Biochemist: The target is an HTH tetR-type domain-containing protein, with this sequence: MTTRKPRQTRAKVTVDTIIEAGFIAVALHGPSGTTTRHIAEIAGVSVGSLYEYFKNKEEIYDAMNHFFVREILDMITELTPTILQLELEPVIEMIFYTFSDLLKKNNDRYLTVLRYAGELQYDKYIPKIEQALMEVIMKYMMHNPKYLKINNLPVITYICINSGIFNVARHLILPNPYISFDEMVQGLTTMIMSYINTEMARSEEH

The starting design is a 79-residue minibinder: GVDDLDWDAYDPAEVDDRDELAEYAVALLRGFREGDPDETRFVLRNLLRRFREADERGELNELGQSAYLLFQFLYPYYQ

Predicted starting complex, target first:
Amino acid sequence: MTTRKPRQTRAKVTVDTIIEAGFIAVALHGPSGTTTRHIAEIAGVSVGSLYEYFKNKEEIYDAMNHFFVREILDMITELTPTILQLELEPVIEMIFYTFSDLLKKNNDRYLTVLRYAGELQYDKYIPKIEQALMEVIMKYMMHNPKYLKINNLPVITYICINSGIFNVARHLILPNPYISFDEMVQGLTTMIMSYINTEMARSEEH
Amino acid sequence: GVDDLDWDAYDPAEVDDRDELAEYAVALLRGFREGDPDETRFVLRNLLRRFREADERGELNELGQSAYLLFQFLYPYYQ
């Protein structure tokens, strides 16, 4: 019996290698300047072999976006048991710092994706990230049901999720020389907590 | 998706397990984003009606009241 890897396992390793090469190529050339030859060379495969898995660079970019979304989903799943044991303020801070760490992983690999989000059509994957955050928020609310009494909870949740994603990514992409990342996280956390506390007080009066 | 769960068996008067509640809520979220949003909306609307009826009869316990609030939150968010 041969000891060679099964065909599907070998194909998965090749696909993952091409995706990883895509991140490197986009970091070097931008999405418009990247060619399938750039990606194949970095991956160590022939262009012909690359075409066995992907029709064009746009399919590689879609695979890169799915991989990035998966990493975010895995981060959220891993954090969930810890989140359920904490008060809301440290939860918010932990999510921001863990997301920042993920974006900076592997020499800012995922930060490159966010820098080119429009060209990579990343906006069609934002709803999946939002869904993952909603799943953990719902679990948190079930363990802390006082927050469910807020009358305009959908509006607060929408603003908090989108403000958090934007501000963390924005500061990492284009750092401000006067406002550190820590200062931004503390300010954003204060803003979110003040909003929630104000709306809880309003809901209790009515 | 929503097809993976028996919604008729989920009794508003008998909500007593946070993990089960989370499972039903997650199924709705995934139905809106990954499944058929019209079918998911129909399921949620029917669930809300059953919770409202149980609430009117005084049959919701503390976790049942929280579940009702959670499902009320989801409806406008995913319109």

How does it sit?

Structural biologist: Its helices 1 and 3 lie against a helical surface of the target. Binder residues L21, A25, L29, L70, F73 and L74 cover a hydrophobic patch around the target's M134, M138 and M142, while R30 and R33 form salt bridges with target E135 and E130. All structures and binding effects here are computed, not measured.

Biochemist: What does A22I do in helix 1?

Structural biologist: Predicted affinity is higher. Alanine only grazes the target's K139, whereas isoleucine rests against both K139 and M142, probably filling spare room with nonpolar surface. Binder R18 also gains a hydrogen bond to target H143. This mutant becomes the parent, the design that further substitutions build on.

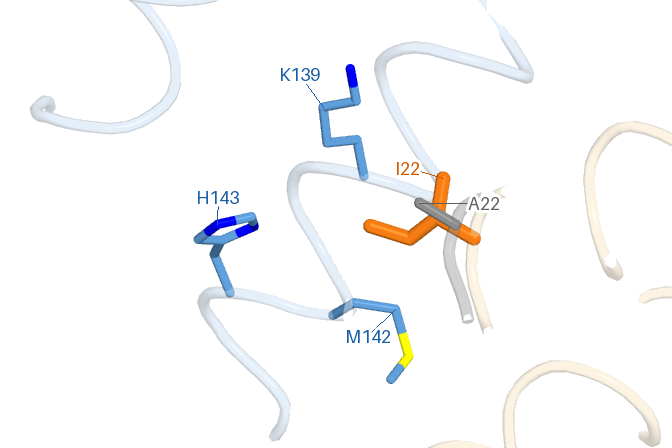
A22I beside target K139, M142 and H143, with the old side chain gray, the new one orange and target residues blue. These views use one predicted model apiece and draw its polar contacts as dashes; the text follows the consensus of the predictions, so the two can differ.

Biochemist: And L21V, next door?

Structural biologist: It is superior by the score and becomes the parent. Both side chains touch the target's M142, so the contacts don't explain the gain. The shorter valine may fit more comfortably beside the binder's I22.

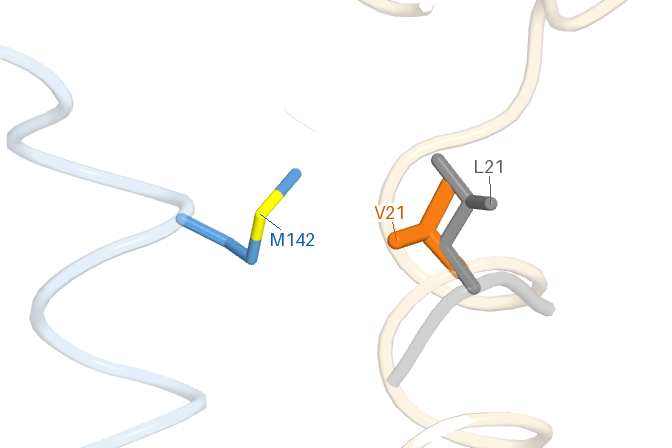
L21V with the target's M142.

Biochemist: What about I22R?

Structural biologist: Predicted affinity is far lower, so I22 stays. Isoleucine lies against target K139 and M142, but the arginine mutant cannot be placed reliably on the target, leaving its contacts unknown. A long, positive side chain plausibly suits neither the like-charged lysine nor the nonpolar methionine.

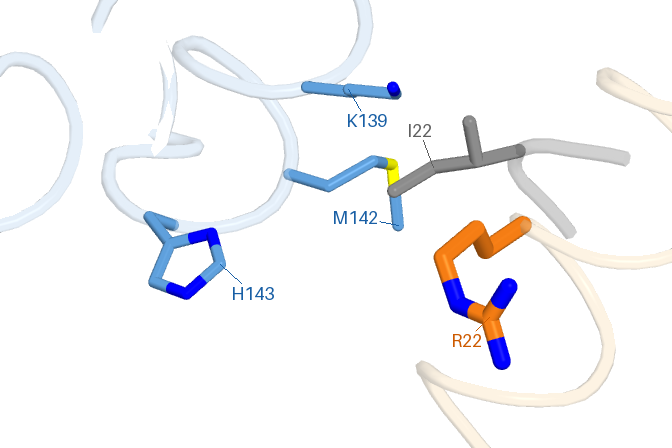
I22R with target K139, M142 and H143.

Biochemist: How does S66I fare in helix 3?

Structural biologist: It is inferior to the parent by the score and is dropped. Serine touches the target's M142, and isoleucine reaches P145 as well, so added contact alone is no guarantee of improvement. Branching so close to the backbone may be awkward here.

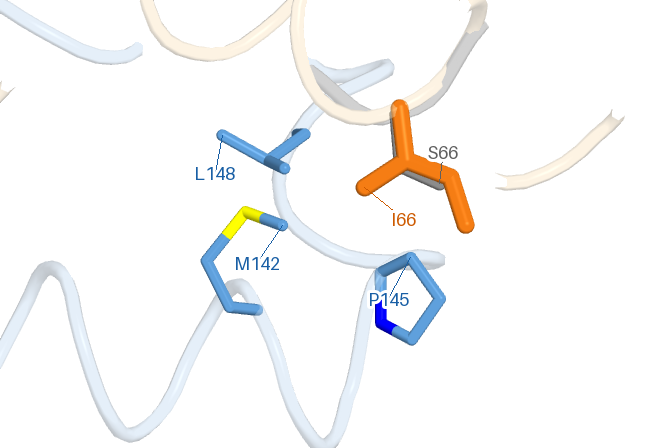
S66I near target M142, P145 and L148.

Biochemist: What happens with R33T and P76G together?

Structural biologist: Predicted affinity is higher, and both pass into the new parent. In helix 1, position 33 trades its salt bridge with target E130 for a hydrogen bond to Q131, a target residue it already touches. In helix 3, proline presses on the target's P154, which glycine hardly reaches. Removing proline might relax the helix, but neither substitution is tested alone, so neither can take the credit.

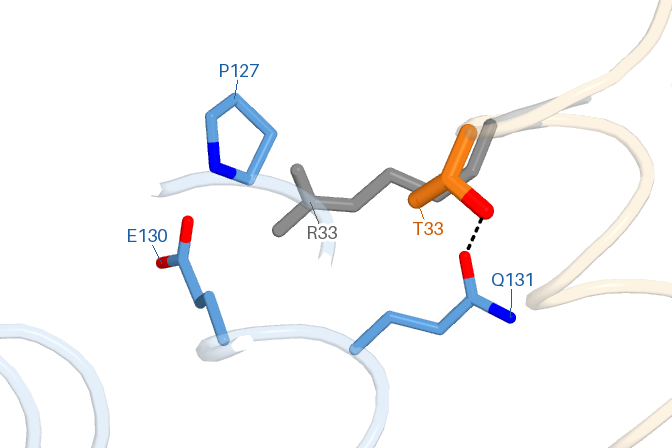
R33T beside target P127, E130 and Q131.

Biochemist: And S66Y?

Structural biologist: The score is about level, so the parent keeps serine. Tyrosine extends the contact from target M142 to P145 and L148 without benefit. Since this large ring is tolerated, isoleucine's trouble here is more likely shape than size.

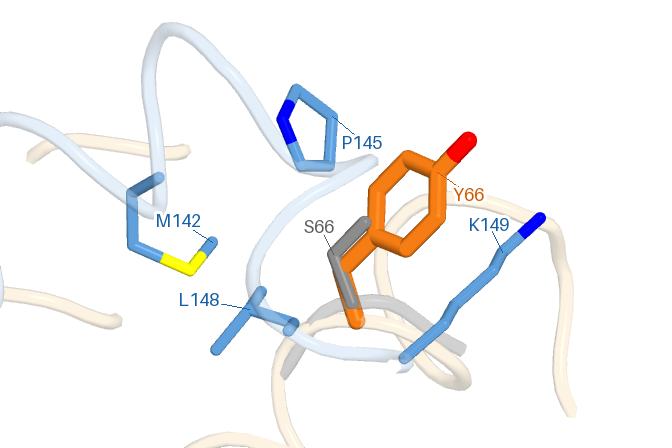
S66Y among target M142, P145, L148 and K149.

Biochemist: What does pairing R18N with E34Y do?

Structural biologist: Predicted affinity hardly moves, and neither is kept. In helix 1, asparagine retains arginine's contact with target M142 but loses H143, hydrogen bond included. In the loop, E34 hydrogen-bonds to target Q131, whereas tyrosine leans on target K128. Binder T33 also picks up K128 and loses its own bond to Q131. Either these bonds matter little or the new contacts compensate.

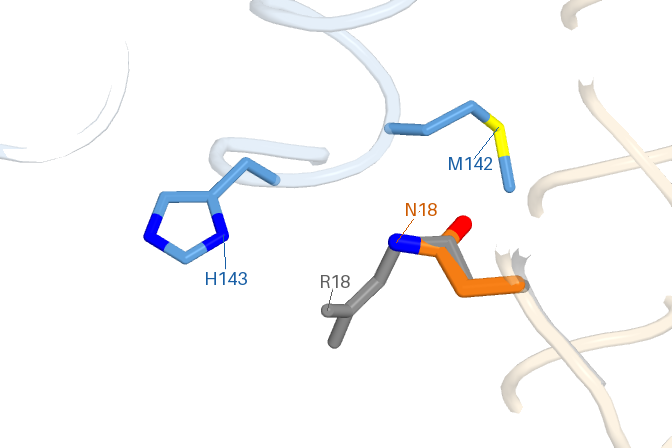
R18N with target M142 and H143.

Biochemist: How about A67Y in helix 3?

Structural biologist: That mutant is inferior by the score, so alanine stays. Either residue only brushes the target's M142, and the contacts give no reason for the loss. Perhaps the ring crowds the binder's own fold.

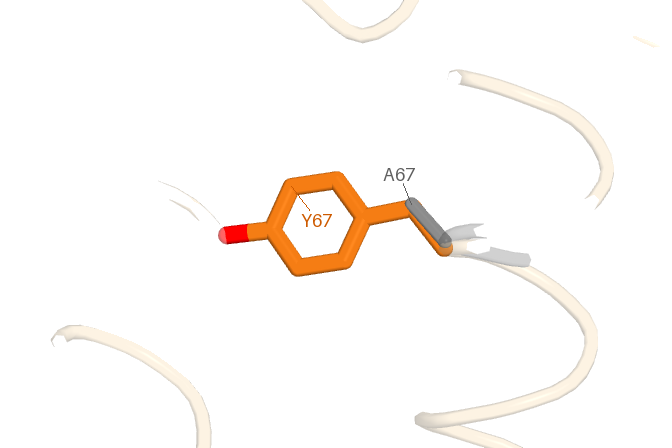
A67Y, with no target residue close enough to be drawn.

Biochemist: And V26I in helix 1?

Structural biologist: Predicted affinity is essentially unchanged, and valine remains. Both side chains lie against the target's E135, so the extra carbon seems to find nothing useful to cover.

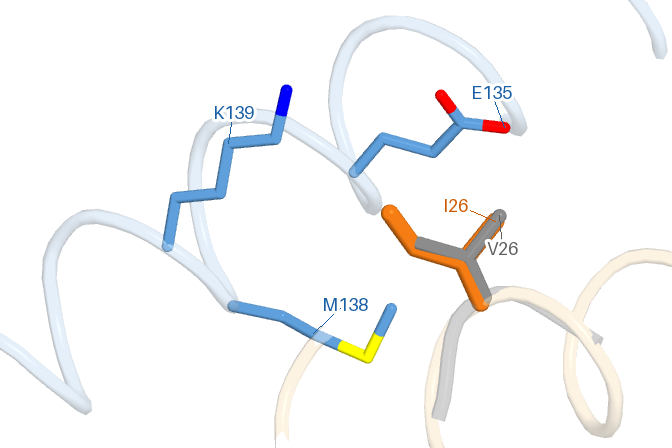
V26I near target E135, M138 and K139.

Biochemist: What of L69Y with Y77F, both in helix 3?

Structural biologist: The pair roughly ties with the parent and is not adopted. Tyrosine at 69 meets target L148 and K149, as leucine does. Phenylalanine at 77 loses the hydrogen bond and contact with target E130 but still sits against M134, P154, T157 and Y158.

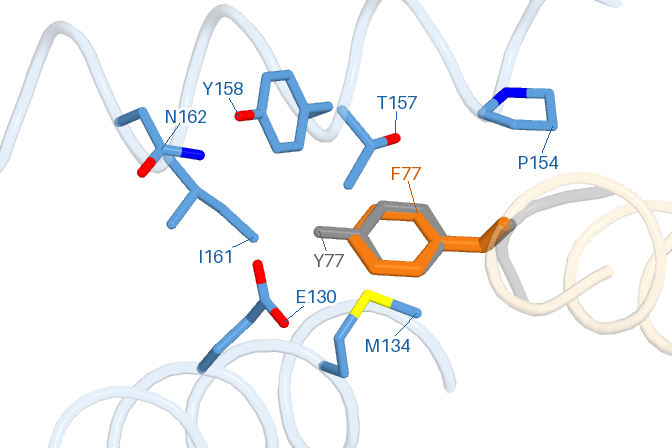
Y77F with target residues including E130, M134, P154, T157 and Y158.

Biochemist: What does L69W do?

Structural biologist: It scores about the same, so leucine stays. Tryptophan touches the same target residues, L148 and K149, and its larger surface apparently adds little.

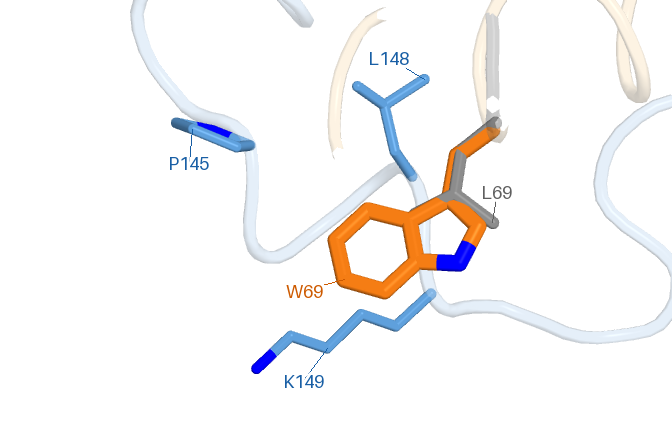
L69W beside target P145, L148 and K149.

Biochemist: And Y77F by itself?

Structural biologist: Predicted affinity holds about steady, and the parent retains tyrosine. Removing the hydroxyl removes the hydrogen bond to target E130, yet the ring still contacts E130, M134, P154, T157 and Y158. That suggests ring packing matters more here than the bond.

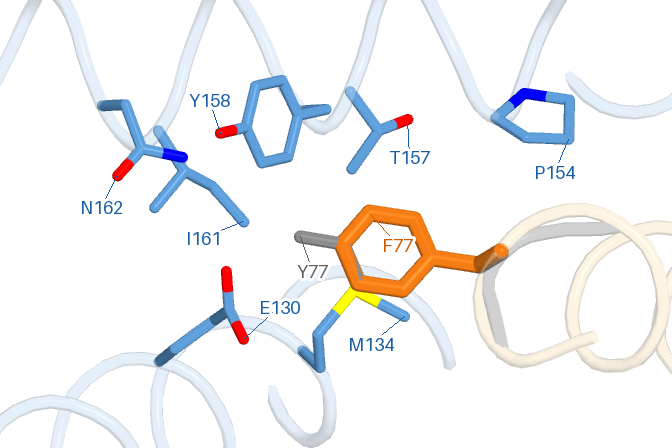
Y77F among target E130, M134, P154, T157, Y158, I161 and N162.

Biochemist: How do E34D and L70F do together?

Structural biologist: Predicted affinity is lower, and both are discarded. The shorter aspartate in the loop loses glutamate's hold on target Q131 and only skims K128. In helix 3, phenylalanine keeps leucine's target partners, M138, M142 and L148. Meanwhile binder T33 loses its hydrogen bond to Q131, and binder S66 no longer rests on M142. The ring may crowd the patch, or the loop change may be costly; this mutant cannot separate the two.

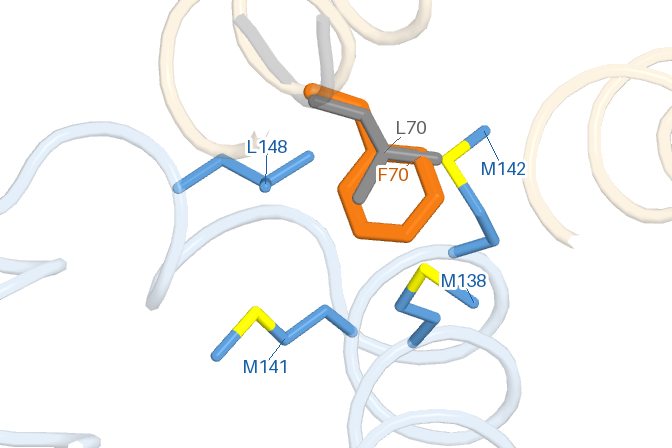
L70F against target M138, M141, M142 and L148.

Biochemist: What about S66A?

Structural biologist: By the score it is on a par with the parent, which keeps serine. Alanine likewise touches target M142, so the hydroxyl appears dispensable.

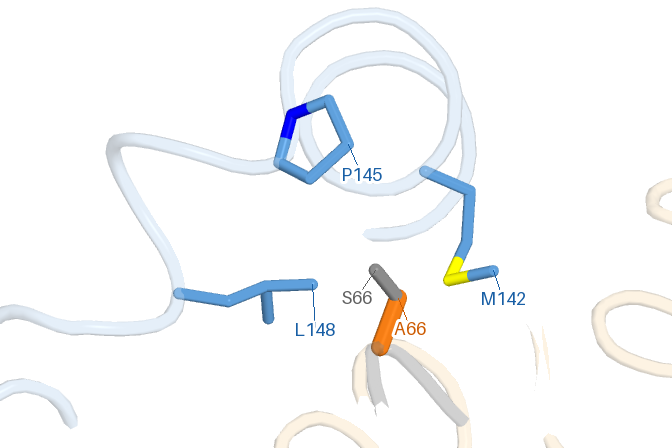
S66A near target M142, P145 and L148.

Biochemist: And L69R?

Structural biologist: There is little change in predicted affinity, and leucine is retained. Arginine keeps the contacts with target L148 and K149, perhaps using its nonpolar stem while its charge points toward solvent.

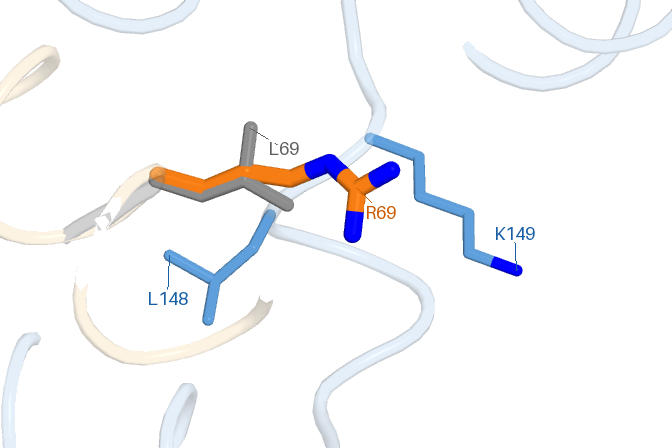
L69R with target L148 and K149.

Biochemist: What does T33L do?

Structural biologist: It is about even with the parent by the score, so threonine stays. Leucine still touches target Q131 but cannot make threonine's hydrogen bond, which suggests that bond is not essential.

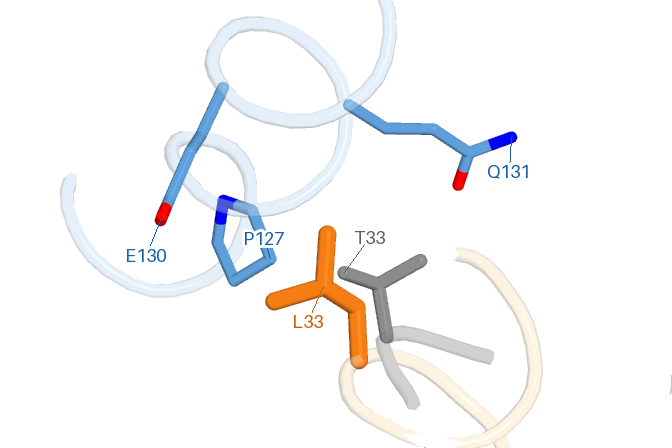
T33L beside target P127, E130 and Q131.

Biochemist: Which design ranks highest overall?

Structural biologist: The one carrying L21V, A22I, R33T and P76G. Its predicted affinity is far higher than the starting design's, and its interface is modelled with confidence. Its sequence is: GVDDLDWDAYDPAEVDDRDEVIEYAVALLRGFTEGDPDETRFVLRNLLRRFREADERGELNELGQSAYLLFQFLYGYYQ

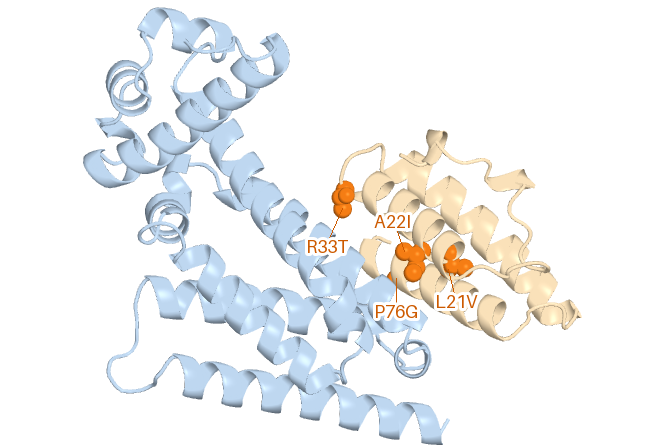
The whole final complex, with the target pale blue, the binder pale orange and side chains that differ from the start as orange spheres.

Biochemist: So what does this target want from a binder?

Structural biologist: The predictions favor nonpolar cover over the target's M134, M138 and M142. Binder helix 1 supplies it through V21, I22, A25 and L29, with valine preferred to leucine at 21 and isoleucine to alanine at 22. Helix 3 adds L70, F73, L74 and an aromatic ring at 77, either tyrosine or phenylalanine. Binder R30 pairs with target E135, though its role, like those of positions 25, 29, 73 and 74, rests on modelled contacts alone.

T33 and G76 are favored as a pair, while the hydrogen bonds from binder positions 33 and 77 seem optional. Position 69 accepts leucine, aromatic rings or arginine, and 66 accepts serine, alanine or tyrosine. The predictions argue against isoleucine at 66, tyrosine at 67, the combination of D34 and F70, and above all arginine at 22.